# Redesigning a minibinder against an IrrE N-terminal-like domain

The surface covered by this binder combines an apolar patch, a strand edge with free backbone groups, and a groove lined with histidines and acids. It belongs to an IrrE N-terminal-like domain-containing protein from Propionibacteriaceae, and the binder is a 72-residue minibinder. Every structure and outcome here was computed, not measured, so any predicted effect on binding may be mistaken.

Target sequence: MMRSCNPWQYLKSRPDITVVWAGLLPGRARGLTDGHSTIWIRTGLTQRERRCTLAHELVHIAHHHVGHQTPAVEAQVRVETARAMLPDLAPIIDGLRWGHSWWEIADDLWVTEDVLACRLDHLTPTERRTIEEAAPFAPQL

Starting binder sequence: MSSRDTLEEIVEYLRDRKKSIAEEPPNPRTASQALFEVIQEVIQENGLDDEDAEIIYKRFGFHVYIDFDDDD

The two are predicted to dock like this:
């Protein structure tokens, strides 16, 4: 399980996992894993994209997922990744209170916008109440 | 012939290559890297489109991560 928001820091604790840089992946694929020891990351990604791709594939390795997973499992992995990368609501709330867009907030937190969107689409009732109380005029209200 | 028939012929070829890779001295890290490279070569040599390439990687035990937000 990842213990920090920085998956590169977590990777230092896992010398059994190798990252390989890949120039050719199908379509718009950002990364690929064998589910146990190797993560391929597409060359030319931004730092945020590399960071999120690594975190996503590490979640698959943590669950020992080999090969194709169902859409439901893939959705659960995206939620788990988003929560692992954005565990603290405070910086998200600060951005919302100052009127920052989701793109600006994602940029400040070193994640892709889809990861931030996933985090905000899967709030617990307590988390949702916390955000609504602290940022009552946020755009999604 | 049909592109589906061609894909199944390629899959059978890759199954044979996977068996050959597994017969080398075992190193799971090295084996998956060798298989990845063989698949990549076959995709390029046969001019497979992205959909067929993704199918092949998935059939051979790889998880492929795709960004579902196309409007970056």
């Amino acid at each position: 399980m990842m213990r920090s928001c920085n998956p590169w820091q977590y990777l230092k604790s896992r010398p059994d996992i190798t990252v390989v840089w890949a120039g050719l992946l199908p379509g718009r694929a950002r990364g690929l894993t064998d589910g146990h020891s190797t993560i391929w990351i597409r060359t030319g990604l931004t730092q945020r994209e590399r960071r999120c791709t690594l975190a996503h594939e590490l979640v698959h390795i943590a669950h020992h997922h080999v090969g194709h997973q169902t859409p439901a499992v893939e959705a659960q992995v995206r939620v788990e990744t988003a929560r692992a990368m954005l565990p603290d609501l405070a910086p998200i709330i600060d951005g919302l209170r100052w009127g920052h867009s989701w793109w600006e907030i994602a940029d400040d937190l070193w994640v892709t916008e889809d990861v931030l969107a996933c985090r905000l689409d899967h709030l617990t009732p307590t988390e949702r109440r916390t955000i609504e109380e602290a940022a009552p005029f946020a755009p999604q209200l | 012939m049909s592109s589906r028939d061609t894909l199944e012929e390629i899959v059978e070829y890759l199954r044979d290559r996977k068996k050959s890779i597994a017969e080398e001295p075992p190193n799971p890290r090295t084996a998956s890297q060798a298989l990845f490279e063989v698949i990549q070569e076959v995709i390029q040599e046969n001019g497979l489109d992205d959909e067929d390439a993704e199918i092949i990687y998935k059939r051979f035990g790889f998880h492929v991560y795709i960004d579902f937000d196309d409007d970056d």

On the target, L24, L25, P26, L32 and W40 form the apolar patch. R30, G31 and T33 offer backbone groups, while H56, E57, H60 and E74 line the groove. H56, E57 and H60 fall in an HExxH motif, the zinc-binding signature of many metalloproteases.

In the starting design, the binder's helix 2 lay over the patch with F36, and helix 3 reached P26 and H68. Its first strand, H63 to Y65, paired with the target's strand edge. Each variant below was built from the best design so far and compared with it.

## 1. F36V and H63N

This variant combined F36V on helix 2 with H63N on the first strand, and it underperformed the starting design in silico. F36 had packed against the target's L25, L32 and W40. H63 had paired with T33 through its backbone and hydrogen-bonded to E57, H60 and E74. The model gave no reliable placement for either new residue. Valine's smaller apolar surface may have cost contact with the patch, but the two effects can't be separated. The starting design stayed in place.

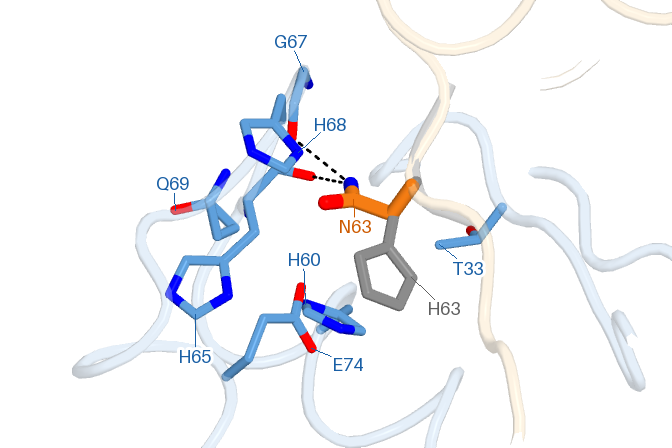
Close-up of H63N, with the old side chain in gray, the new one in orange and target residues including T33, H60 and E74 in blue. These views use one predicted model apiece and draw its polar contacts as dashes; the discussion ignores those that don't recur across predictions.

## 2. Q33S and D67Y

Q33S on helix 2 was paired with D67Y in the loop after the first strand, and together they were expected to hurt binding. Q33 had packed on the target's T38. D67 had formed a salt bridge with R30, although it also sat near the like-charged D114. Neither replacement was placed with confidence. Tyrosine has no negative charge to offer R30, which may have contributed. The starting design was kept.

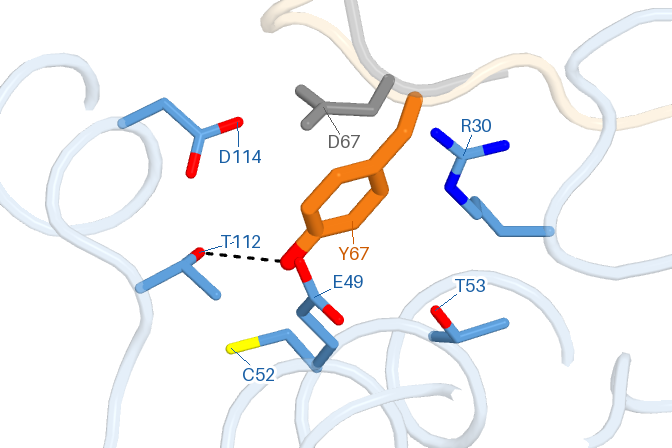
Close-up of D67Y, with target residues including R30, T53 and D114.

## 3. Y65N

The single substitution Y65N, on the first strand, underperformed by a wide margin in silico. Y65 had paired with R30 and G31 through its backbone while its side chain packed against R30, G31, T53 and H56 of the target. The model could not settle on a position for N65. Asparagine is small and polar, so the likely loss was the broad aromatic contact. The starting design remained the reference.

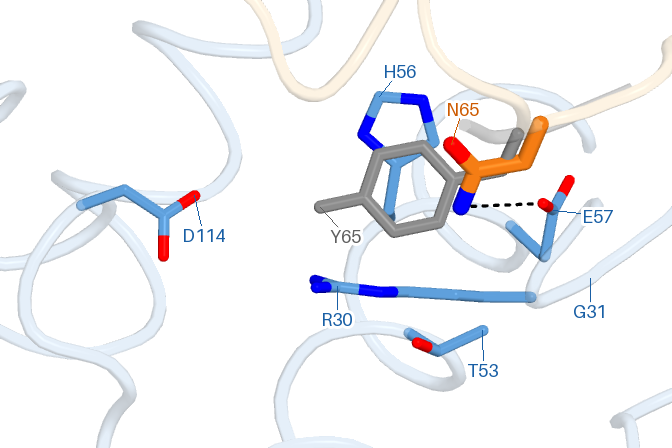
Close-up of Y65N, with target residues including R30, G31, T53 and H56.

## 4. R29K and V64Q

R29K, in a loop, was joined by V64Q on the first strand, and the pair was expected to hurt binding. R29 had made no steady contact with the target, whereas V64 had packed on L32. The new residues had no trustworthy modelled position. A polar glutamine probably suited the apolar L32 less well than valine did, though this variant alone couldn't assign the blame. Neither substitution was carried forward.

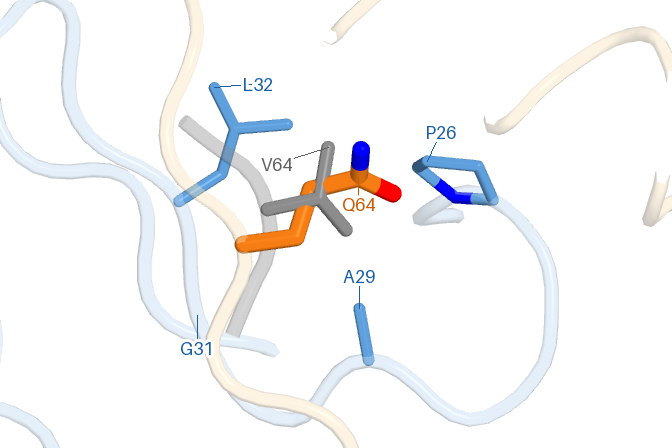
Close-up of V64Q, with the target's P26, A29, G31 and L32.

## 5. Q33H and D70I

With Q33H on helix 2 and D70I near the end of the chain, the prediction was essentially level with the starting design. Q33 had packed on T38; H33 made only a marginal contact with W40 instead. Residue 70 had no steady target contact before or after. The lost contact with T38 may simply have been worth little. With no gain to show, the variant was set aside.

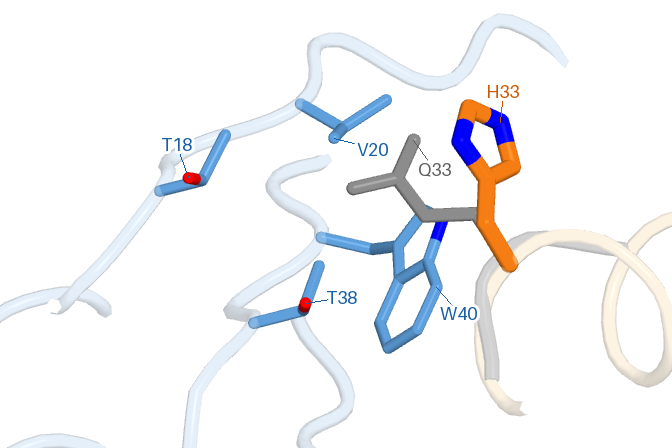
Close-up of Q33H, with the target's T18, V20, T38 and W40.

## 6. S32M

S32M, a lone substitution on helix 2, underperformed the starting design in silico. S32 had hydrogen-bonded to the target's D34 and packed against it. M32 received no dependable placement. Methionine is larger and cannot hydrogen-bond through its side chain as serine can, so it was probably a poor partner for a charged aspartate. Serine stayed.

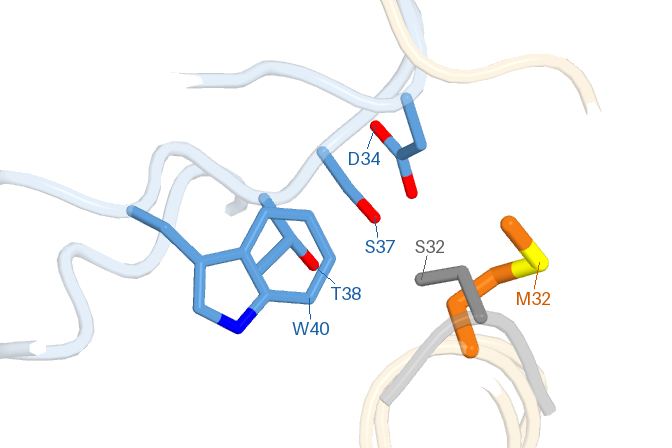
Close-up of S32M, with the target's D34, S37, T38 and W40.

## 7. E54V and H63N

Here E54V on helix 3 accompanied H63N on the first strand, and the variant outperformed the starting design in silico. V54 still packed on the target's P26. N63 kept its backbone pairing with T33 and its packing on T33 and H60, but its side chain now hydrogen-bonded to the backbone of H65 and G67 rather than to E57, H60 and E74. Elsewhere, D50 lost a hydrogen bond to the backbone of G27, and D67 no longer sat close to D114.

An apolar valine probably suits proline better than a charged glutamate does, but the gain belongs to the pair. Both substitutions were carried forward.

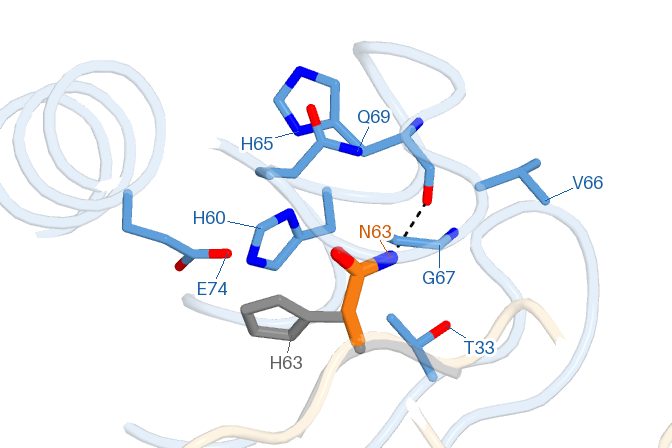
Close-up of H63N, with target residues including T33, H60, H65 and G67.

## 8. Y57F

Y57F, on helix 3, left the prediction about where it was. Y57 had packed on the target's P26 and L32, and F57 did the same. The aromatic ring was probably what mattered to these two apolar residues, with the hydroxyl adding little. R29 also gained a hydrogen bond to the backbone of P15. The best design so far kept its tyrosine.

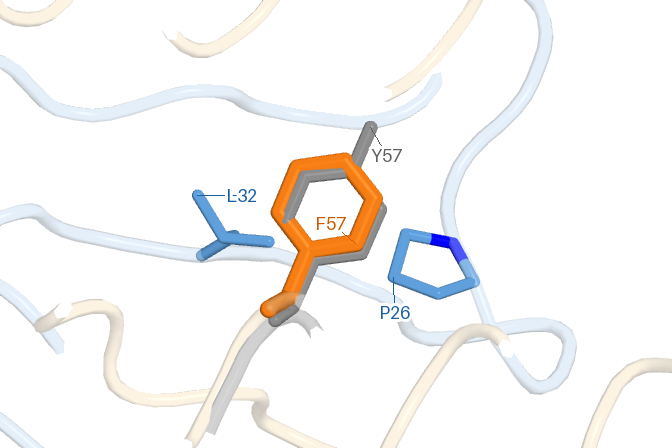
Close-up of Y57F, with the target's P26 and L32.

## 9. F36I and Y65T

F36I on helix 2 and Y65T on the first strand were tried together and fell far behind the best design so far in silico. F36 had covered L25, L32 and W40, while Y65 had paired with R30 and G31 and packed on T53 and H56. Neither replacement had a confident position. Both substitutions removed an aromatic ring, which may explain the drop, but the shares of each are unknown. Both were dropped.

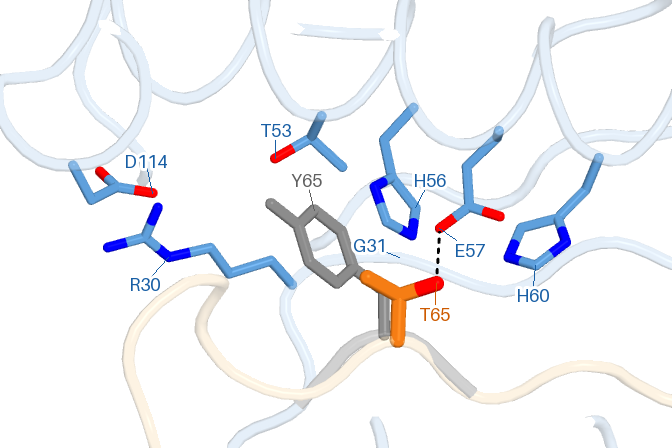
Close-up of Y65T, with target residues including R30, G31, T53 and H56.

## 10. Y65H and F68E

Combining Y65H on the first strand with F68E in the following loop was expected to hurt binding. H65 kept the backbone pairing with R30 and G31 and gained a hydrogen bond to the target's E57, but it no longer packed on R30 or T53. F68 had packed on R78 and D114; E68 held no steady contact. D50 and V64 picked up contacts with G27 and P26, respectively.

The lost packing apparently outweighed these gains, although the two substitutions weren't tested apart. The best design so far was unchanged.

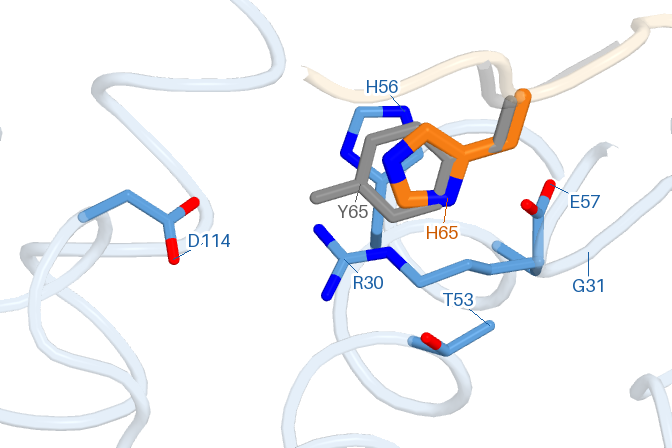
Close-up of Y65H, with target residues including R30, G31, H56 and E57.

## 11. D50N and K58Q

D50N and K58Q, both on helix 3, together outperformed the best design so far in silico. N50 packed on the target's G27 as D50 had. Q58 kept the packing on H68 and added a hydrogen bond to it, which a neutral, polar side chain may manage more readily here than lysine.

Nearby, N63 gained hydrogen bonds to H60 and E74 while losing its packing on T33 and its bond to the backbone of H65. V64 also reached P26. The credit is shared, and both substitutions were carried forward.

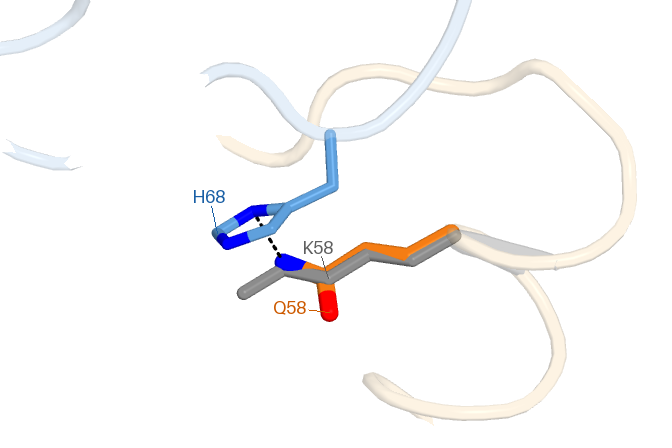
Close-up of K58Q, with the target's H68.

## 12. R29N and A53V

The pairing of R29N, in a loop, with A53V, on helix 3, underperformed in silico. R29 had hydrogen-bonded to the target's T18 and to the backbone of D16, and N29 held neither contact. V53 packed on P26, just as A53 had. Asparagine's shorter, uncharged side chain may not have reached those partners, but a contribution from A53V can't be excluded. Neither was kept.

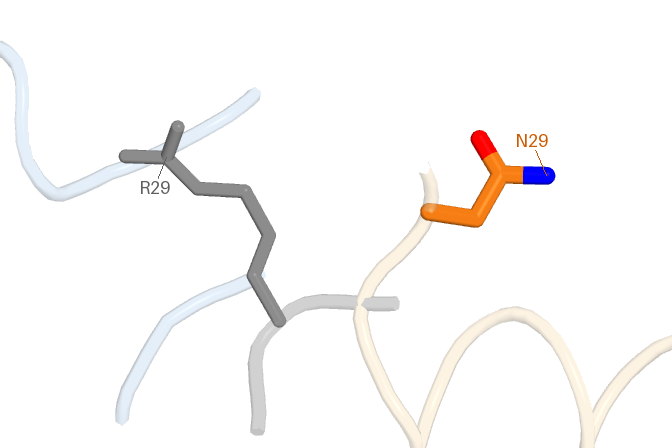
Close-up of R29N, with the old binder laid onto the new pose and no target residue close enough to be drawn.

## 13. P28F and Q40M

P28F in a loop and Q40M on helix 2 were expected, as a pair, to help binding. Residue 28 had no steady target contact before or after. Q40 had hydrogen-bonded to the backbone of the target's L24; M40 gave that up and packed on L24 and L25 instead. An apolar side chain is a natural match for two leucines, so Q40M offers the clearer rationale, though not proof. Both substitutions entered the best design so far.

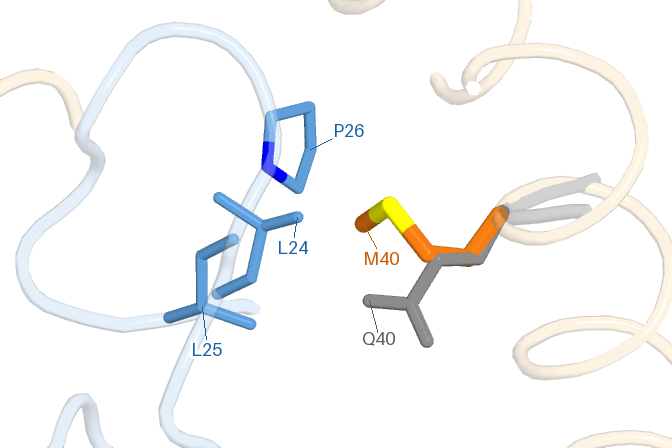
Close-up of Q40M, with the target's L24, L25 and P26.

## 14. Q58D and D67Y

Q58D on helix 3 and D67Y in the loop after the first strand made a variant that underperformed badly in silico. D58 still packed on H68 but hydrogen-bonded to its backbone rather than its side chain. Y67 packed on R30 and D114 and hydrogen-bonded to D114. N63, meanwhile, lost its hydrogen bonds to H60 and E74 and regained one to the backbone of H65.

The lost bonds to H60 and E74 may account for part of the drop. The new contacts at Y67 evidently did not make up for it, and the variant was discarded.

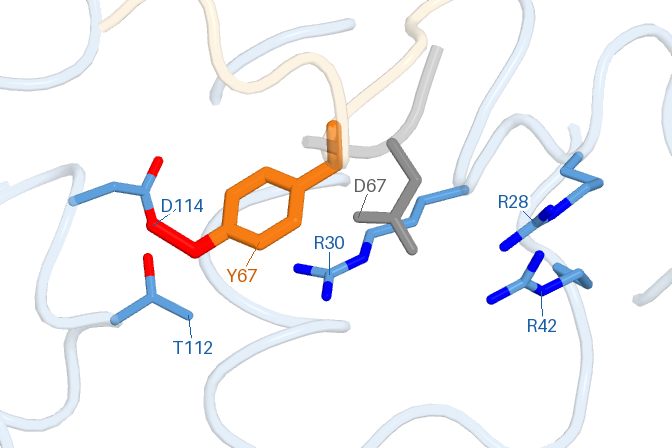
Close-up of D67Y, with target residues including R28, R30 and D114.

## 15. R29K

On its own, R29K in the loop outperformed the best design so far in silico. Neither R29 in that design nor K29 in this variant had a steady contact with the target, so the contacts don't explain the gain. The substitution did preserve the positive charge. K29 was carried forward.

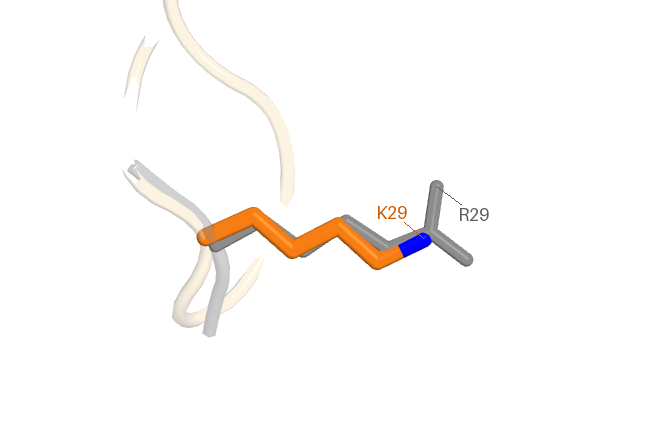
Close-up of R29K, with no target residue close enough to be drawn.

## 16. Y57F

Y57F on helix 3, now made in the updated design, was expected to hurt binding. F57 packed on the target's P26 and L32 exactly as Y57 had. The differences lay elsewhere: Q33 lost its hydrogen bond to T38, T30 gained one to the same residue, and M40 no longer packed on L25. Those shifts may have contributed, but the contacts at residue 57 itself don't explain the result. Tyrosine was retained.

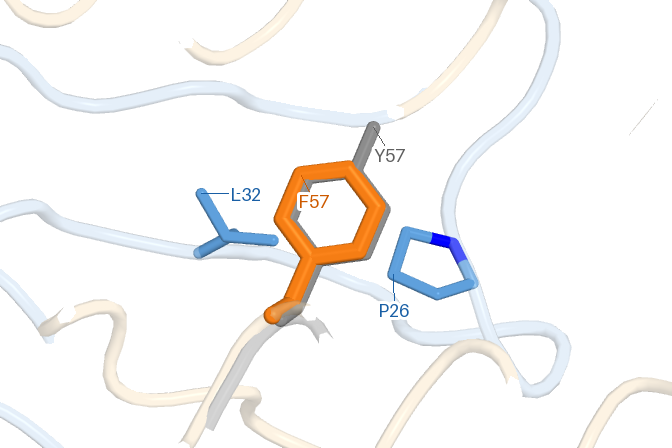
Close-up of Y57F, with the target's P26 and L32.

## 17. F36V

F36V, alone on helix 2, came out about even with the best design so far. V36 packed only on the target's W40, losing L25 and L32, and M40 lost its packing on L24 and L25. V64 also let go of P26. In return, N50 packed on P26 and hydrogen-bonded to the backbone of G27. These gains may have offset the smaller apolar contact. The phenylalanine stayed.

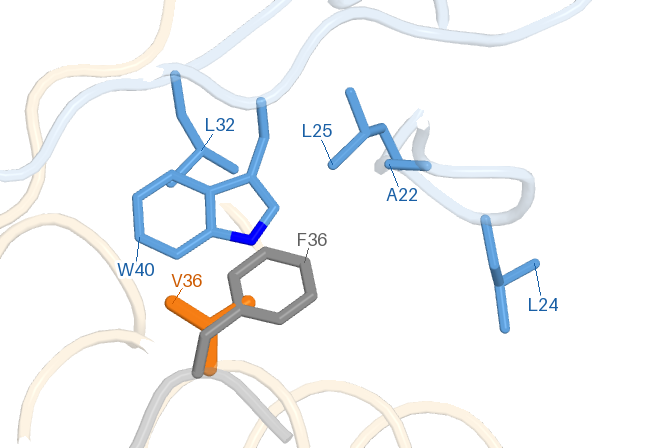
Close-up of F36V, with target residues including L25, L32 and W40.

## The final design

The overall best was the design that had gained K29. It carried P28F, R29K, Q40M, D50N, E54V, K58Q and H63N, and was predicted to be far better than the start.

Final binder sequence: MSSRDTLEEIVEYLRDRKKSIAEEPPNFKTASQALFEVIMEVIQENGLDNEDAVIIYQRFGFNVYIDFDDDD

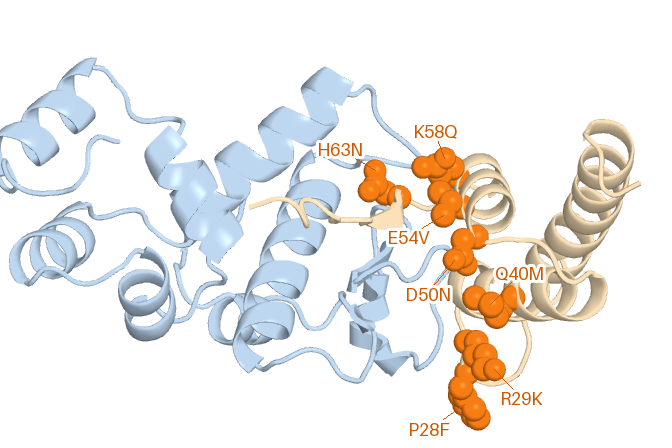
The whole final complex, with the target in pale blue, the binder in pale orange and the side chains that differ from the start as orange spheres.

## What this target wants from a binder

The predictions favor an apolar face over L24, L25, P26, L32 and W40. F36, M40, V54, Y57 and V64 supplied it in the final design. F36 is not strictly required, since valine alone held level, and Y57F ranged from neutral to harmful. V64Q was harmful only alongside R29K; because R29K later helped alone, V64Q is the likelier culprit.

At the strand edge, Y65 is the firmest lesson. Asparagine alone was strongly unfavorable, and threonine and histidine also did poorly, though in company. A large aromatic side chain is favored here, together with backbone pairing to R30 and G31.

Polar positions need side chains that fit their partners. Serine is favored at S32, beside D34, over methionine. N63 and Q58 suited the groove and H68 in the final design, but each arrived with another substitution. An acid at D67 can pair with R30; tyrosine there did poorly twice, both times in combination. Lysine is favored at residue 29, for reasons the contacts leave open.

What to avoid, on these predictions, is trimming the aromatic at Y65, placing a bulky apolar group against D34, or putting polar side chains on the apolar patch without a clear partner.